# Mutants of a minibinder against a HEPN domain protein

Our target is a HEPN domain-containing protein from Candidatus Kuenenbacteria.

Target sequence: MANFTAKQLVNYWYKNAQIKWETAKALKQSRKYSDCLFFCHLVLECLLKGLVCQKIKKEAPYIHNLIRLAEIAKLELSAEQKNLLKIVTTFNIRSRYHDYKFRFYKRATKDFTEKYYQECNKIRLWLLKKLQQS

Starting binder: SEEELQELLKESVDVLMILKQIDPNFPSVEEMSLDDFKELAKYVIEQLGLDPALLDDEGVVRALFEAAKILEREVEAAQ

Structure prediction before any mutation:
Amino acid sequence: MANFTAKQLVNYWYKNAQIKWETAKALKQSRKYSDCLFFCHLVLECLLKGLVCQKIKKEAPYIHNLIRLAEIAKLELSAEQKNLLKIVTTFNIRSRYHDYKFRFYKRATKDFTEKYYQECNKIRLWLLKKLQQS
Amino acid sequence: SEEELQELLKESVDVLMILKQIDPNFPSVEEMSLDDFKELAKYVIEQLGLDPALLDDEGVVRALFEAAKILEREVEAAQ
């Protein structure tokens, strides 16, 4: 752990985000909508952790809350971005919360998924630009 | 710790408000069993990286559940 530079940590999260975005796309194409949205969360989590590593020059904390990660990274978010990140945070489904998992599966219709996939893509591209600024 | 319990309480209600925003049929705390609420709290603990032992004491869980009902009503009344 002490061997990793900040640049190496950022690159790790960047690569993970790219892999997970490709997975989200494939899941949407296969009509696996709730799984697609779960991966949309993972993509934004990865990018935010990359920004955290860039900011603090050490490993990101082991948390999944996107707002908390954005705060640690000192990102300035619009009200719309904050609301989206709060919503997307709830897409990170835990196996133990069975009632929510089932409700989320039913809620994740094609239209619901397409809406949030596109909104996640917009903030994904915004976060990528932030990561590329040196 | 007391700070972690307060954070867990507030975030649990915040998460619930978001879930109700995106799913109109999602139950309020009033409509949950204690076990349902405990599952929501476990989810929040993991999301925030809080100490999972916060829920080891059944009395603490029941107090959080009752406090969450009150806070939910207050948040909804303020909307």
């Amino acid at each position: 752990m002490a061997n990793f530079t900040a640049k190496q940590l950022v690159n790790y999260w960047y690569k993970n985000a790219q892999i997970k975005w490709e997975t989200a796309k494939a899941l949407k194409q296969s009509r696996k909508y709730s799984d697609c949205l779960f991966f949309c969360h993972l993509v934004l989590e990865c990018l935010l952790k990359g920004l955290v590593c860039q900011k603090i020059k050490k490993e990101a904390p082991y948390i999944h809350n996107l707002i908390r990660l954005a705060e640690i990274a000192k990102l300035e978010l619009s009200a719309e971005q904050k609301n989206l990140l709060k919503i997307v945070t709830t897409f990170n489904i835990r196996s133990r919360y069975h009632d929510y998992k089932f409700r989320f599966y039913k809620r994740a219709t094609k239209d619901f998924t397409e809406k949030y996939y596109q909104e996640c893509n917009k903030i994904r591209l915004w976060l990528l630009k932030k990561l590329q600024q040196s | 710790s007391e700070e972690e319990l307060q954070e867990l309480l507030k975030e649990s209600v915040d998460v619930l408000m978001i879930l109700k925003q995106i799913d109109p049929n999602f139950p309020s705390v009033e409509e949950m069993s204690l076990d349902d609420f405990k599952e929501l709290a476990k989810y929040v603990i993991e999301q925030l990286g809080l100490d999972p032992a916060l829920l080891d004491d059944e009395g603490v869980v029941r107090a959080l559940f009752e406090a969450a009902k009150i806070l939910e009503r207050e948040v909804e009344a303020a909307q």

Every structure and binding effect we discuss is a computational prediction, not a measurement.

1. We begin with Tyr43→Phe, in the binder's second helix. The tyrosine hydrogen-bonds to the backbone of target Thr89 and Asn92 and rests against Arg94 and Tyr97. The mutant is predicted to bind better than the start and becomes our incumbent, the design we build on. Phenylalanine only grazes target Thr89, Thr90 and Asn92. Perhaps the hydroxyl's bonds do not repay the cost of taking it out of water.

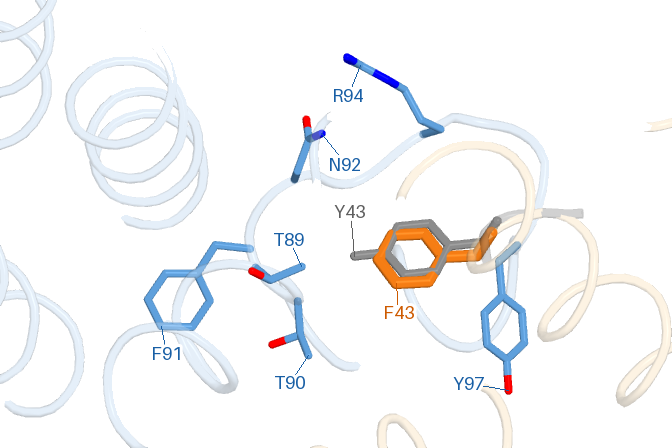
Tyr43→Phe near target Thr89, Asn92 and Tyr97, with the old side chain gray, the new one orange and target residues blue. Here and below, any dashes link polar atoms that lie close in one sampled model; only those that persist from model to model count as bonds in the text.

2. Next is Phe26→Leu + Gln47→Ile. Phe26, in a loop, lies against target Tyr97, Tyr100 and Arg103. Gln47, in helix 2, pairs backbone to backbone with target His64 and Asn65 and touches Thr89. This sequence is predicted to bind far more loosely, so we discard it. Leu26 keeps target Tyr100 and Arg103, but Ile47 loses the backbone pairing, and binder Asn25 and Pro27 release Arg103. Either mutation could be responsible.

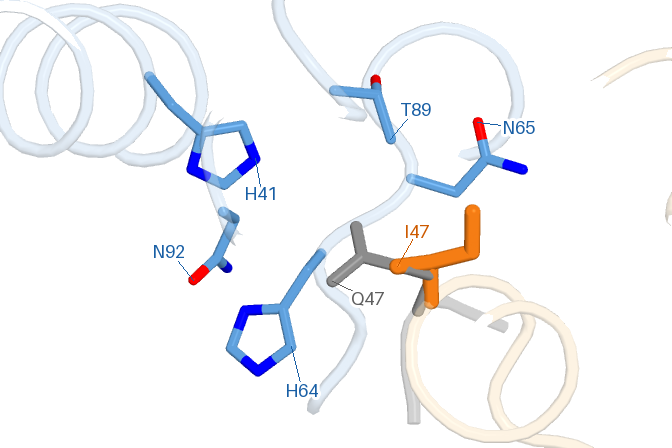
Gln47→Ile beside target His64, Asn65 and Thr89.

3. Now take Glu39→Gln + Gln47→Met. Glu39, in helix 2, touches target Arg96 and Tyr97, while Gln47 holds His64 and Asn65. Computed binding is about the same, and the incumbent stays. Met47 preserves the backbone pairing and Gln39 still meets target Tyr97, which may be why little changes.

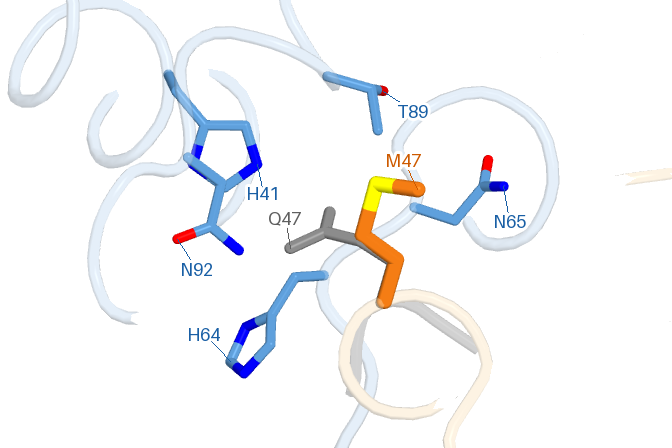
Gln47→Met beside target His64, Asn65 and Thr89.

4. Asp36→Gln replaces a helix 2 residue that scarcely reaches target Tyr97. Predicted binding goes up, and we keep the mutation. Gln36 makes a backbone hydrogen bond with target Tyr100, binder Glu39 and Leu40 gather against that tyrosine, and binder Lys42 bonds to target Tyr97. A longer, neutral side chain may settle more easily near the target's acidic Asp99.

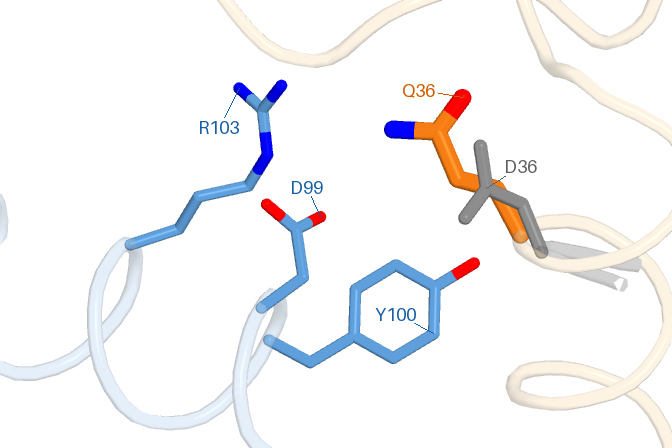
Asp36→Gln with target Asp99, Tyr100 and Arg103.

5. Gln47→Tyr puts a ring at the position paired with target His64 and Asn65. The prediction is greatly weakened binding, so the incumbent stands. Tyr47 keeps a backbone bond to Asn65 but loses His64, and binder Glu7 loses its salt bridge to target Arg68. The ring is probably too bulky for the backbones to pair fully.

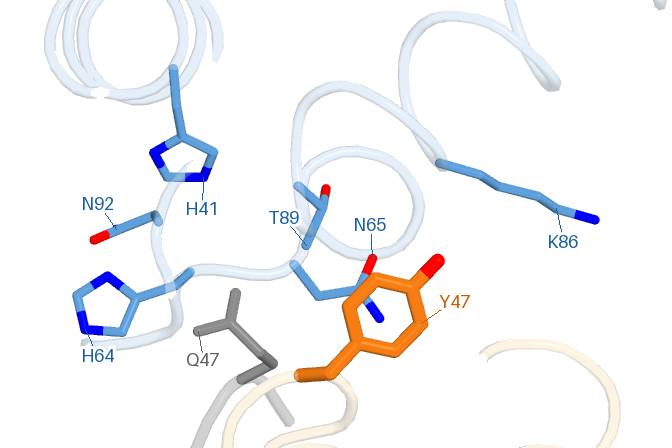
Gln47→Tyr among target His64, Asn65 and Lys86.

6. Consider Leu40→Met + Lys42→Glu, in helix 2. Leu40 leans on target Tyr100, and Lys42 has a backbone hydrogen bond with target Tyr97. The pair is predicted to leave binding about level with the incumbent, which remains. Met40 finds no lasting contact, while Glu42 lies against Tyr97. Binder Leu19 picks up Tyr100 as helix 2 releases it, possibly an even trade.

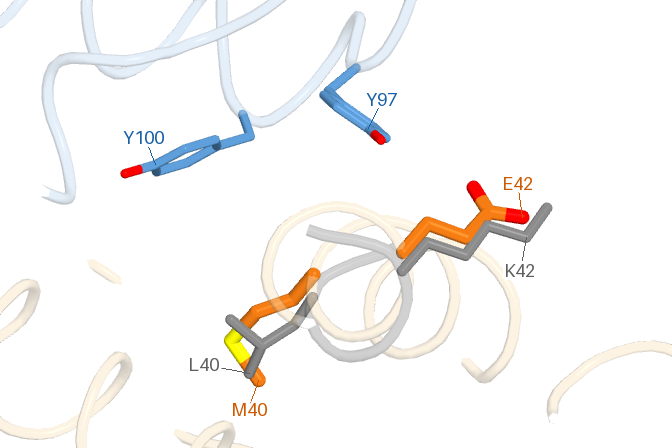
Leu40→Met + Lys42→Glu with target Tyr97 and Tyr100.

7. Glu39→Arg + Glu46→Leu removes two acids from helix 2. Glu39 touches target Tyr100, while Glu46 forms salt bridges with target Arg94 and Arg96 and a hydrogen bond with Tyr97. The modelled mutant binds more loosely and is dropped. Arg39 pairs with target Asp99, and Leu46 meets target His64 and Ser95. Leaving the target's arginines without their acid is a plausible cost, though the mutations are not separated.

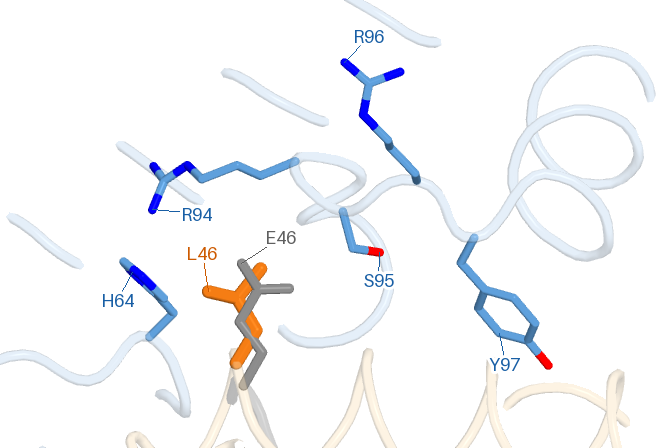
Glu46→Leu near target Arg94, Arg96 and Tyr97.

8. We turn to Leu19→Thr + Asn25→Asp. Leu19, in helix 1, sits on target Thr90, and the loop's Asn25 brushes target Arg103. Predicted binding is weaker, so neither is kept. Thr19 shifts to target Tyr100, Asp25 makes a backbone bond with Arg103, and binder Asp23 gains salt bridges. These gains may not offset binder positions 18 and 19 both leaving Thr90.

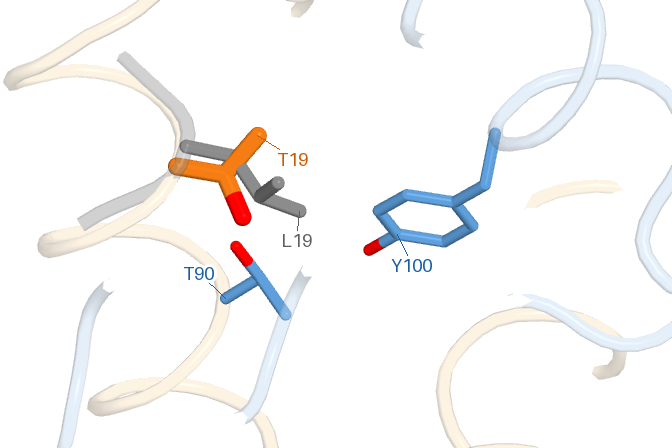
Leu19→Thr with target Thr90 and Tyr100.

9. Here is Gln47→Met alone, replacing the glutamine at target His64, Asn65 and Thr89. Computed binding goes down, and glutamine stays. Methionine retains those contacts, but binder Gln36, Glu39 and Leu40 come away from target Tyr100, suggesting a shift along the helix. The neutral result in mutant 3 comes with different neighbors, Asp36 and Gln39.

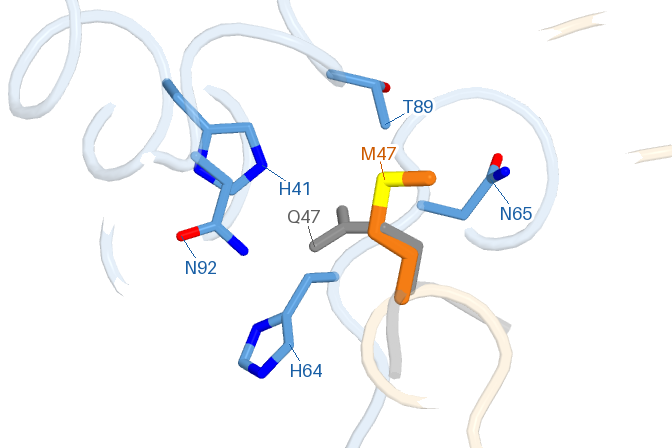
Gln47→Met with target His64, Asn65 and Asn92.

10. Phe43→Tyr restores the hydroxyl to a ring now nestled against target Thr90, Ile93 and Tyr97. The prediction is weakened binding, so we retain phenylalanine. Tyrosine exchanges that packing for hydrogen bonds to the backbone of target Thr89 and Thr90. As in mutant 1, the site seems to prefer a nonpolar ring.

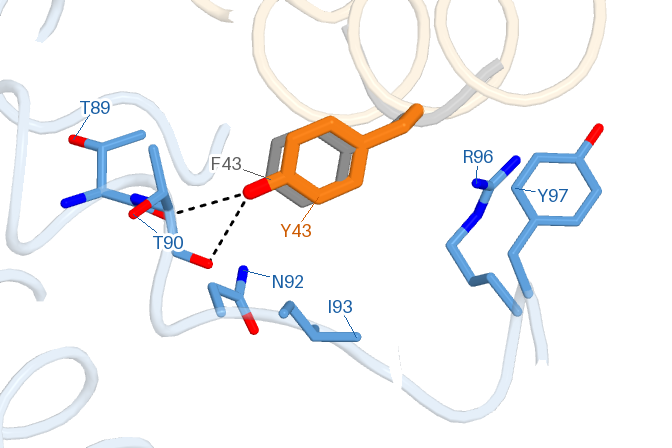
Phe43→Tyr among target Thr89, Thr90, Ile93 and Tyr97.

11. Leu19→Gln makes the side chain on target Thr90 polar. It is predicted to leave binding essentially unchanged, and we keep the incumbent. Glutamine still covers Thr90, so reach may matter more here than hydrophobicity.

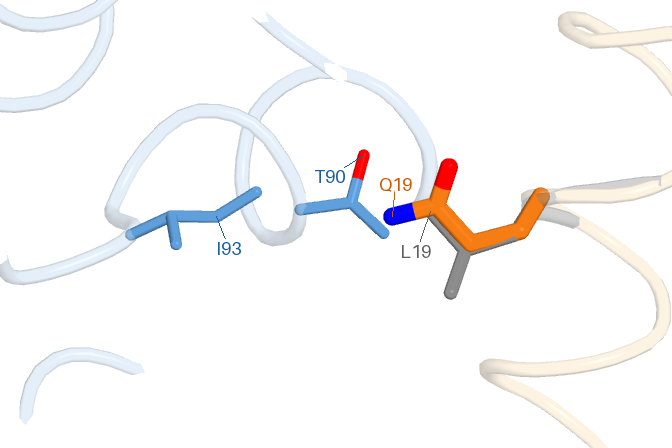
Leu19→Gln near target Thr90 and Ile93.

12. Now comes Ile18→Thr + Lys42→Glu. Ile18, in helix 1, contacts target Lys86, Ile87 and Thr90, while Lys42 bonds to target Tyr97. This sequence is predicted to bind more tightly and becomes the incumbent. Both positions keep their partners, binder Asp14 gains a salt bridge to target Lys86, and binder Gln21 hydrogen-bonds to target Asn83, although helix 2 releases target Tyr100. The smaller threonine may let helix 1 settle closer, but the credit belongs to the pair.

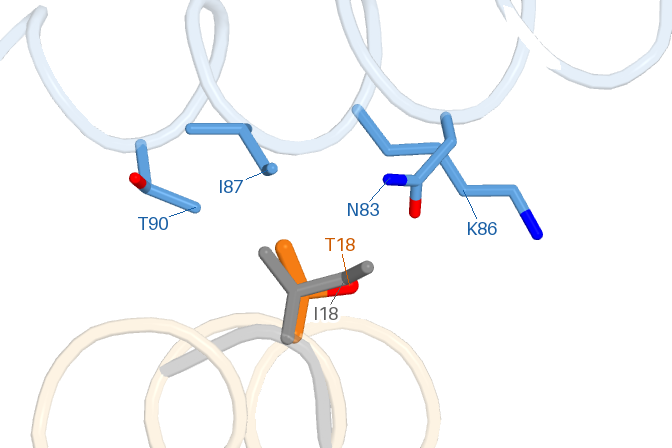
Ile18→Thr with target Asn83, Lys86, Ile87 and Thr90.

13. Leu19→Val + Phe43→Asn shrinks two side chains. Leu19 touches target Thr90 and Tyr100, and Phe43 touches target Thr90, Ile93 and Tyr97. Modelled binding is weaker, and we set the mutant aside. Valine keeps leucine's partners, whereas asparagine keeps only Tyr97, making the missing ring the likelier cause.

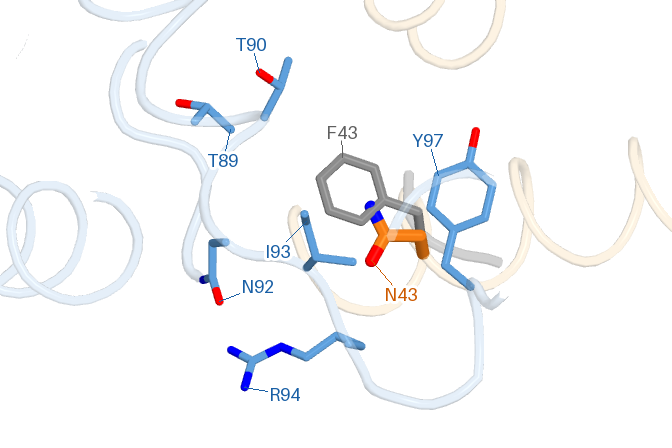
Phe43→Asn near target Thr90, Ile93 and Tyr97.

14. Glu11→Pro changes a helix 1 residue that currently has no stable target contact. Predicted binding falls, so the incumbent holds. Proline has no stable contact either. It lacks the amide hydrogen a helix needs, so it probably disturbs the binder's own structure.

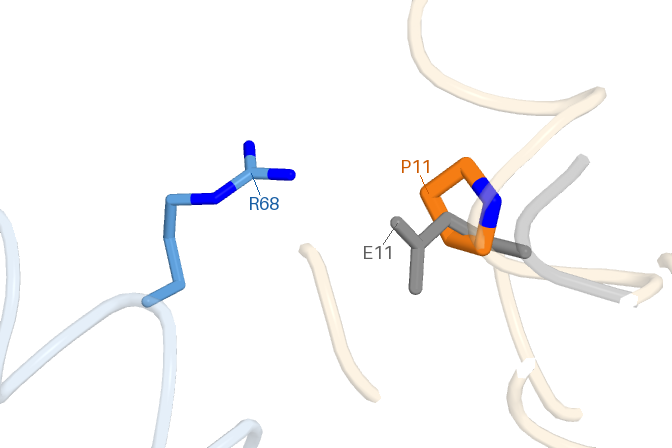
Glu11→Pro with target Arg68.

15. Glu7→Gln neutralizes the helix 1 partner of target Arg68. The prediction is roughly unchanged binding, and Glu7 stays. The salt bridge disappears while helix 2 regains target Tyr100, so the bridge is either worth little or compensated.

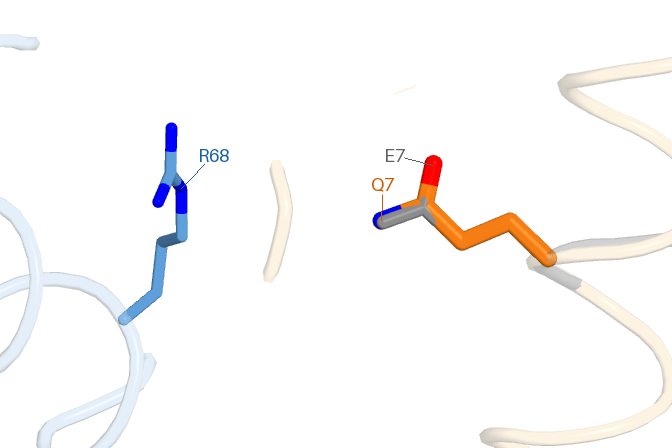
Glu7→Gln with target Arg68.

16. In Glu11→Ala + Gln47→Lys, the glutamate has no regular partner, while the glutamine meets target His64, Asn65 and Thr89. The pair is predicted to make a poorer binder than the incumbent and is dropped. Ala11 stays unengaged. Lys47 keeps the backbone pairing and adds bonds to target Asn92, but binder Glu46 loses its bridge to target Arg94. The added positive charge may upset that neighboring pair.

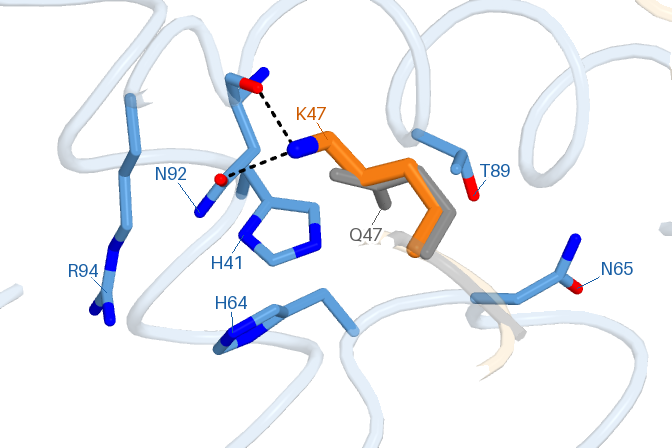
Gln47→Lys among target His64, Asn65, Asn92 and Arg94.

17. Take Val15→Thr + Glu39→Gln. Val15, in helix 1, skims target Thr90, and Glu39 now rests on target Tyr97. The computed mutant binds more tightly and takes over as incumbent. Thr15 remains peripheral, Gln39 moves to target Tyr100, binder Gln36 regains its bond there, and binder Phe43 and Gln47 engage target Asn92. Removing a charge near target Asp99 may help, though Gln39 is never tested alone and its pairing in mutant 3 brings no gain.

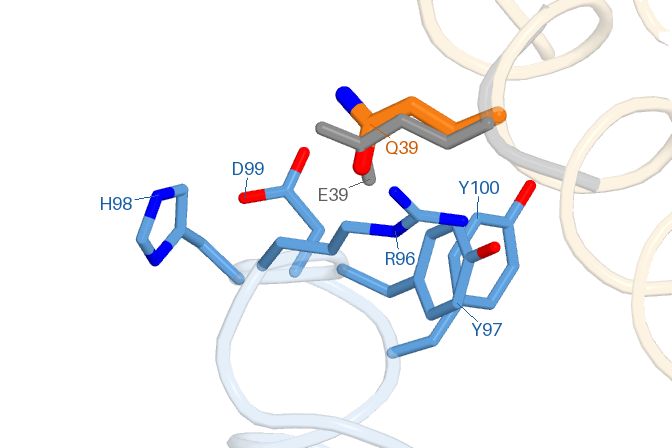
Glu39→Gln near target Tyr97, Asp99 and Tyr100.

18. Next, Thr15→Val + Gln47→Thr. Thr15 hardly meets target Thr90, while Gln47 contacts target His64, Asn65, Thr89 and Asn92. Predicted binding is about the same, so the incumbent stays. Val15 is equally peripheral. Thr47 gives up Thr89 and Asn92 but preserves the backbone pairing, which seems the more important interaction.

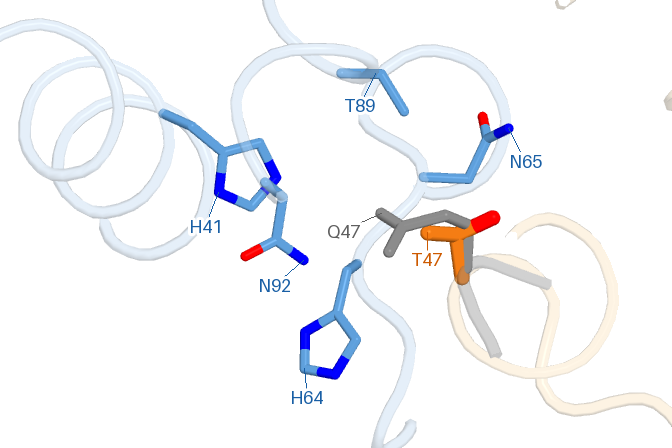
Gln47→Thr beside target His64, Asn65, Thr89 and Asn92.

19. Asp14→Phe + Ile22→Lys alters helix 1. Asp14 forms a salt bridge with target Lys86, while Ile22 fits against target Ile87 and Phe112 and makes a backbone bond with Arg107. Predicted binding drops sharply, and we reject the mutant. The binder cannot be placed reliably, so there are no new contacts to read. A charge in a hydrophobic patch, the lost salt bridge, or both could be responsible.

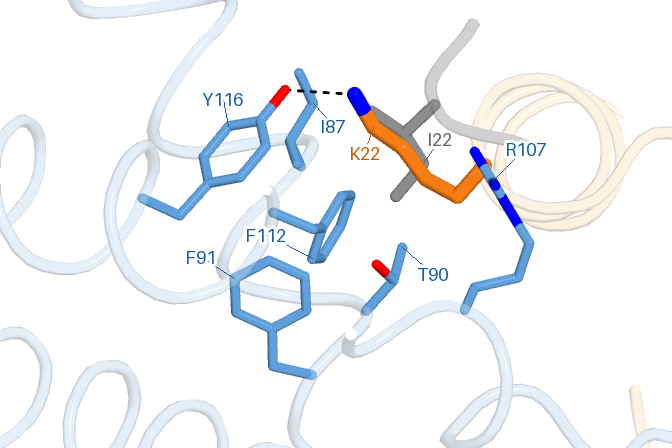
Ile22→Lys with target Ile87, Arg107 and Phe112.

The best design overall is mutant 17, carrying Val15→Thr + Ile18→Thr + Asp36→Gln + Glu39→Gln + Lys42→Glu + Tyr43→Phe. It is predicted to bind far better than the start, with a confidently modelled interface.

Final binder: SEEELQELLKESVDTLMTLKQIDPNFPSVEEMSLDQFKQLAEFVIEQLGLDPALLDDEGVVRALFEAAKILEREVEAAQ

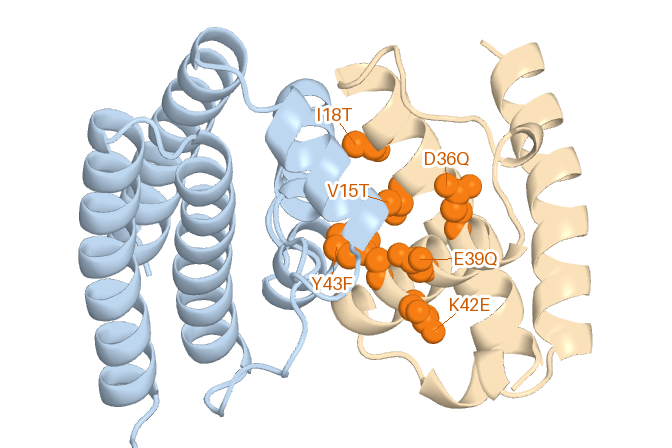
The whole final complex, with the target pale blue, the binder pale orange and side chains that differ from the start as orange spheres.

So what does this target want? On helix 2, the predictions favor a nonpolar ring at 43, against target Thr90, Ile93 and Tyr97. They favor glutamine at 47, its backbone paired with target His64 and Asn65, though threonine appears tolerable. Neutral glutamine suits 36, and possibly 39, beside target Tyr100, while an acid at 46 appears to suit target Arg94 and Arg96.

Elsewhere the evidence comes mostly from paired mutations. The predictions favor an acid at 14 for target Lys86, threonine at 18 together with glutamate at 42, and enough reach at 19 to cover target Thr90. They also support a hydrophobic residue at 22 for target Ile87 and Phe112, and phenylalanine at 26 for target Tyr100 and Arg103.

They argue against proline within helix 1, against tyrosine or a small polar residue at 43, and against bulky or positively charged replacements at 47. An extra hydrogen bond is no guarantee of better predicted binding when it costs packing or a neighbor's salt bridge.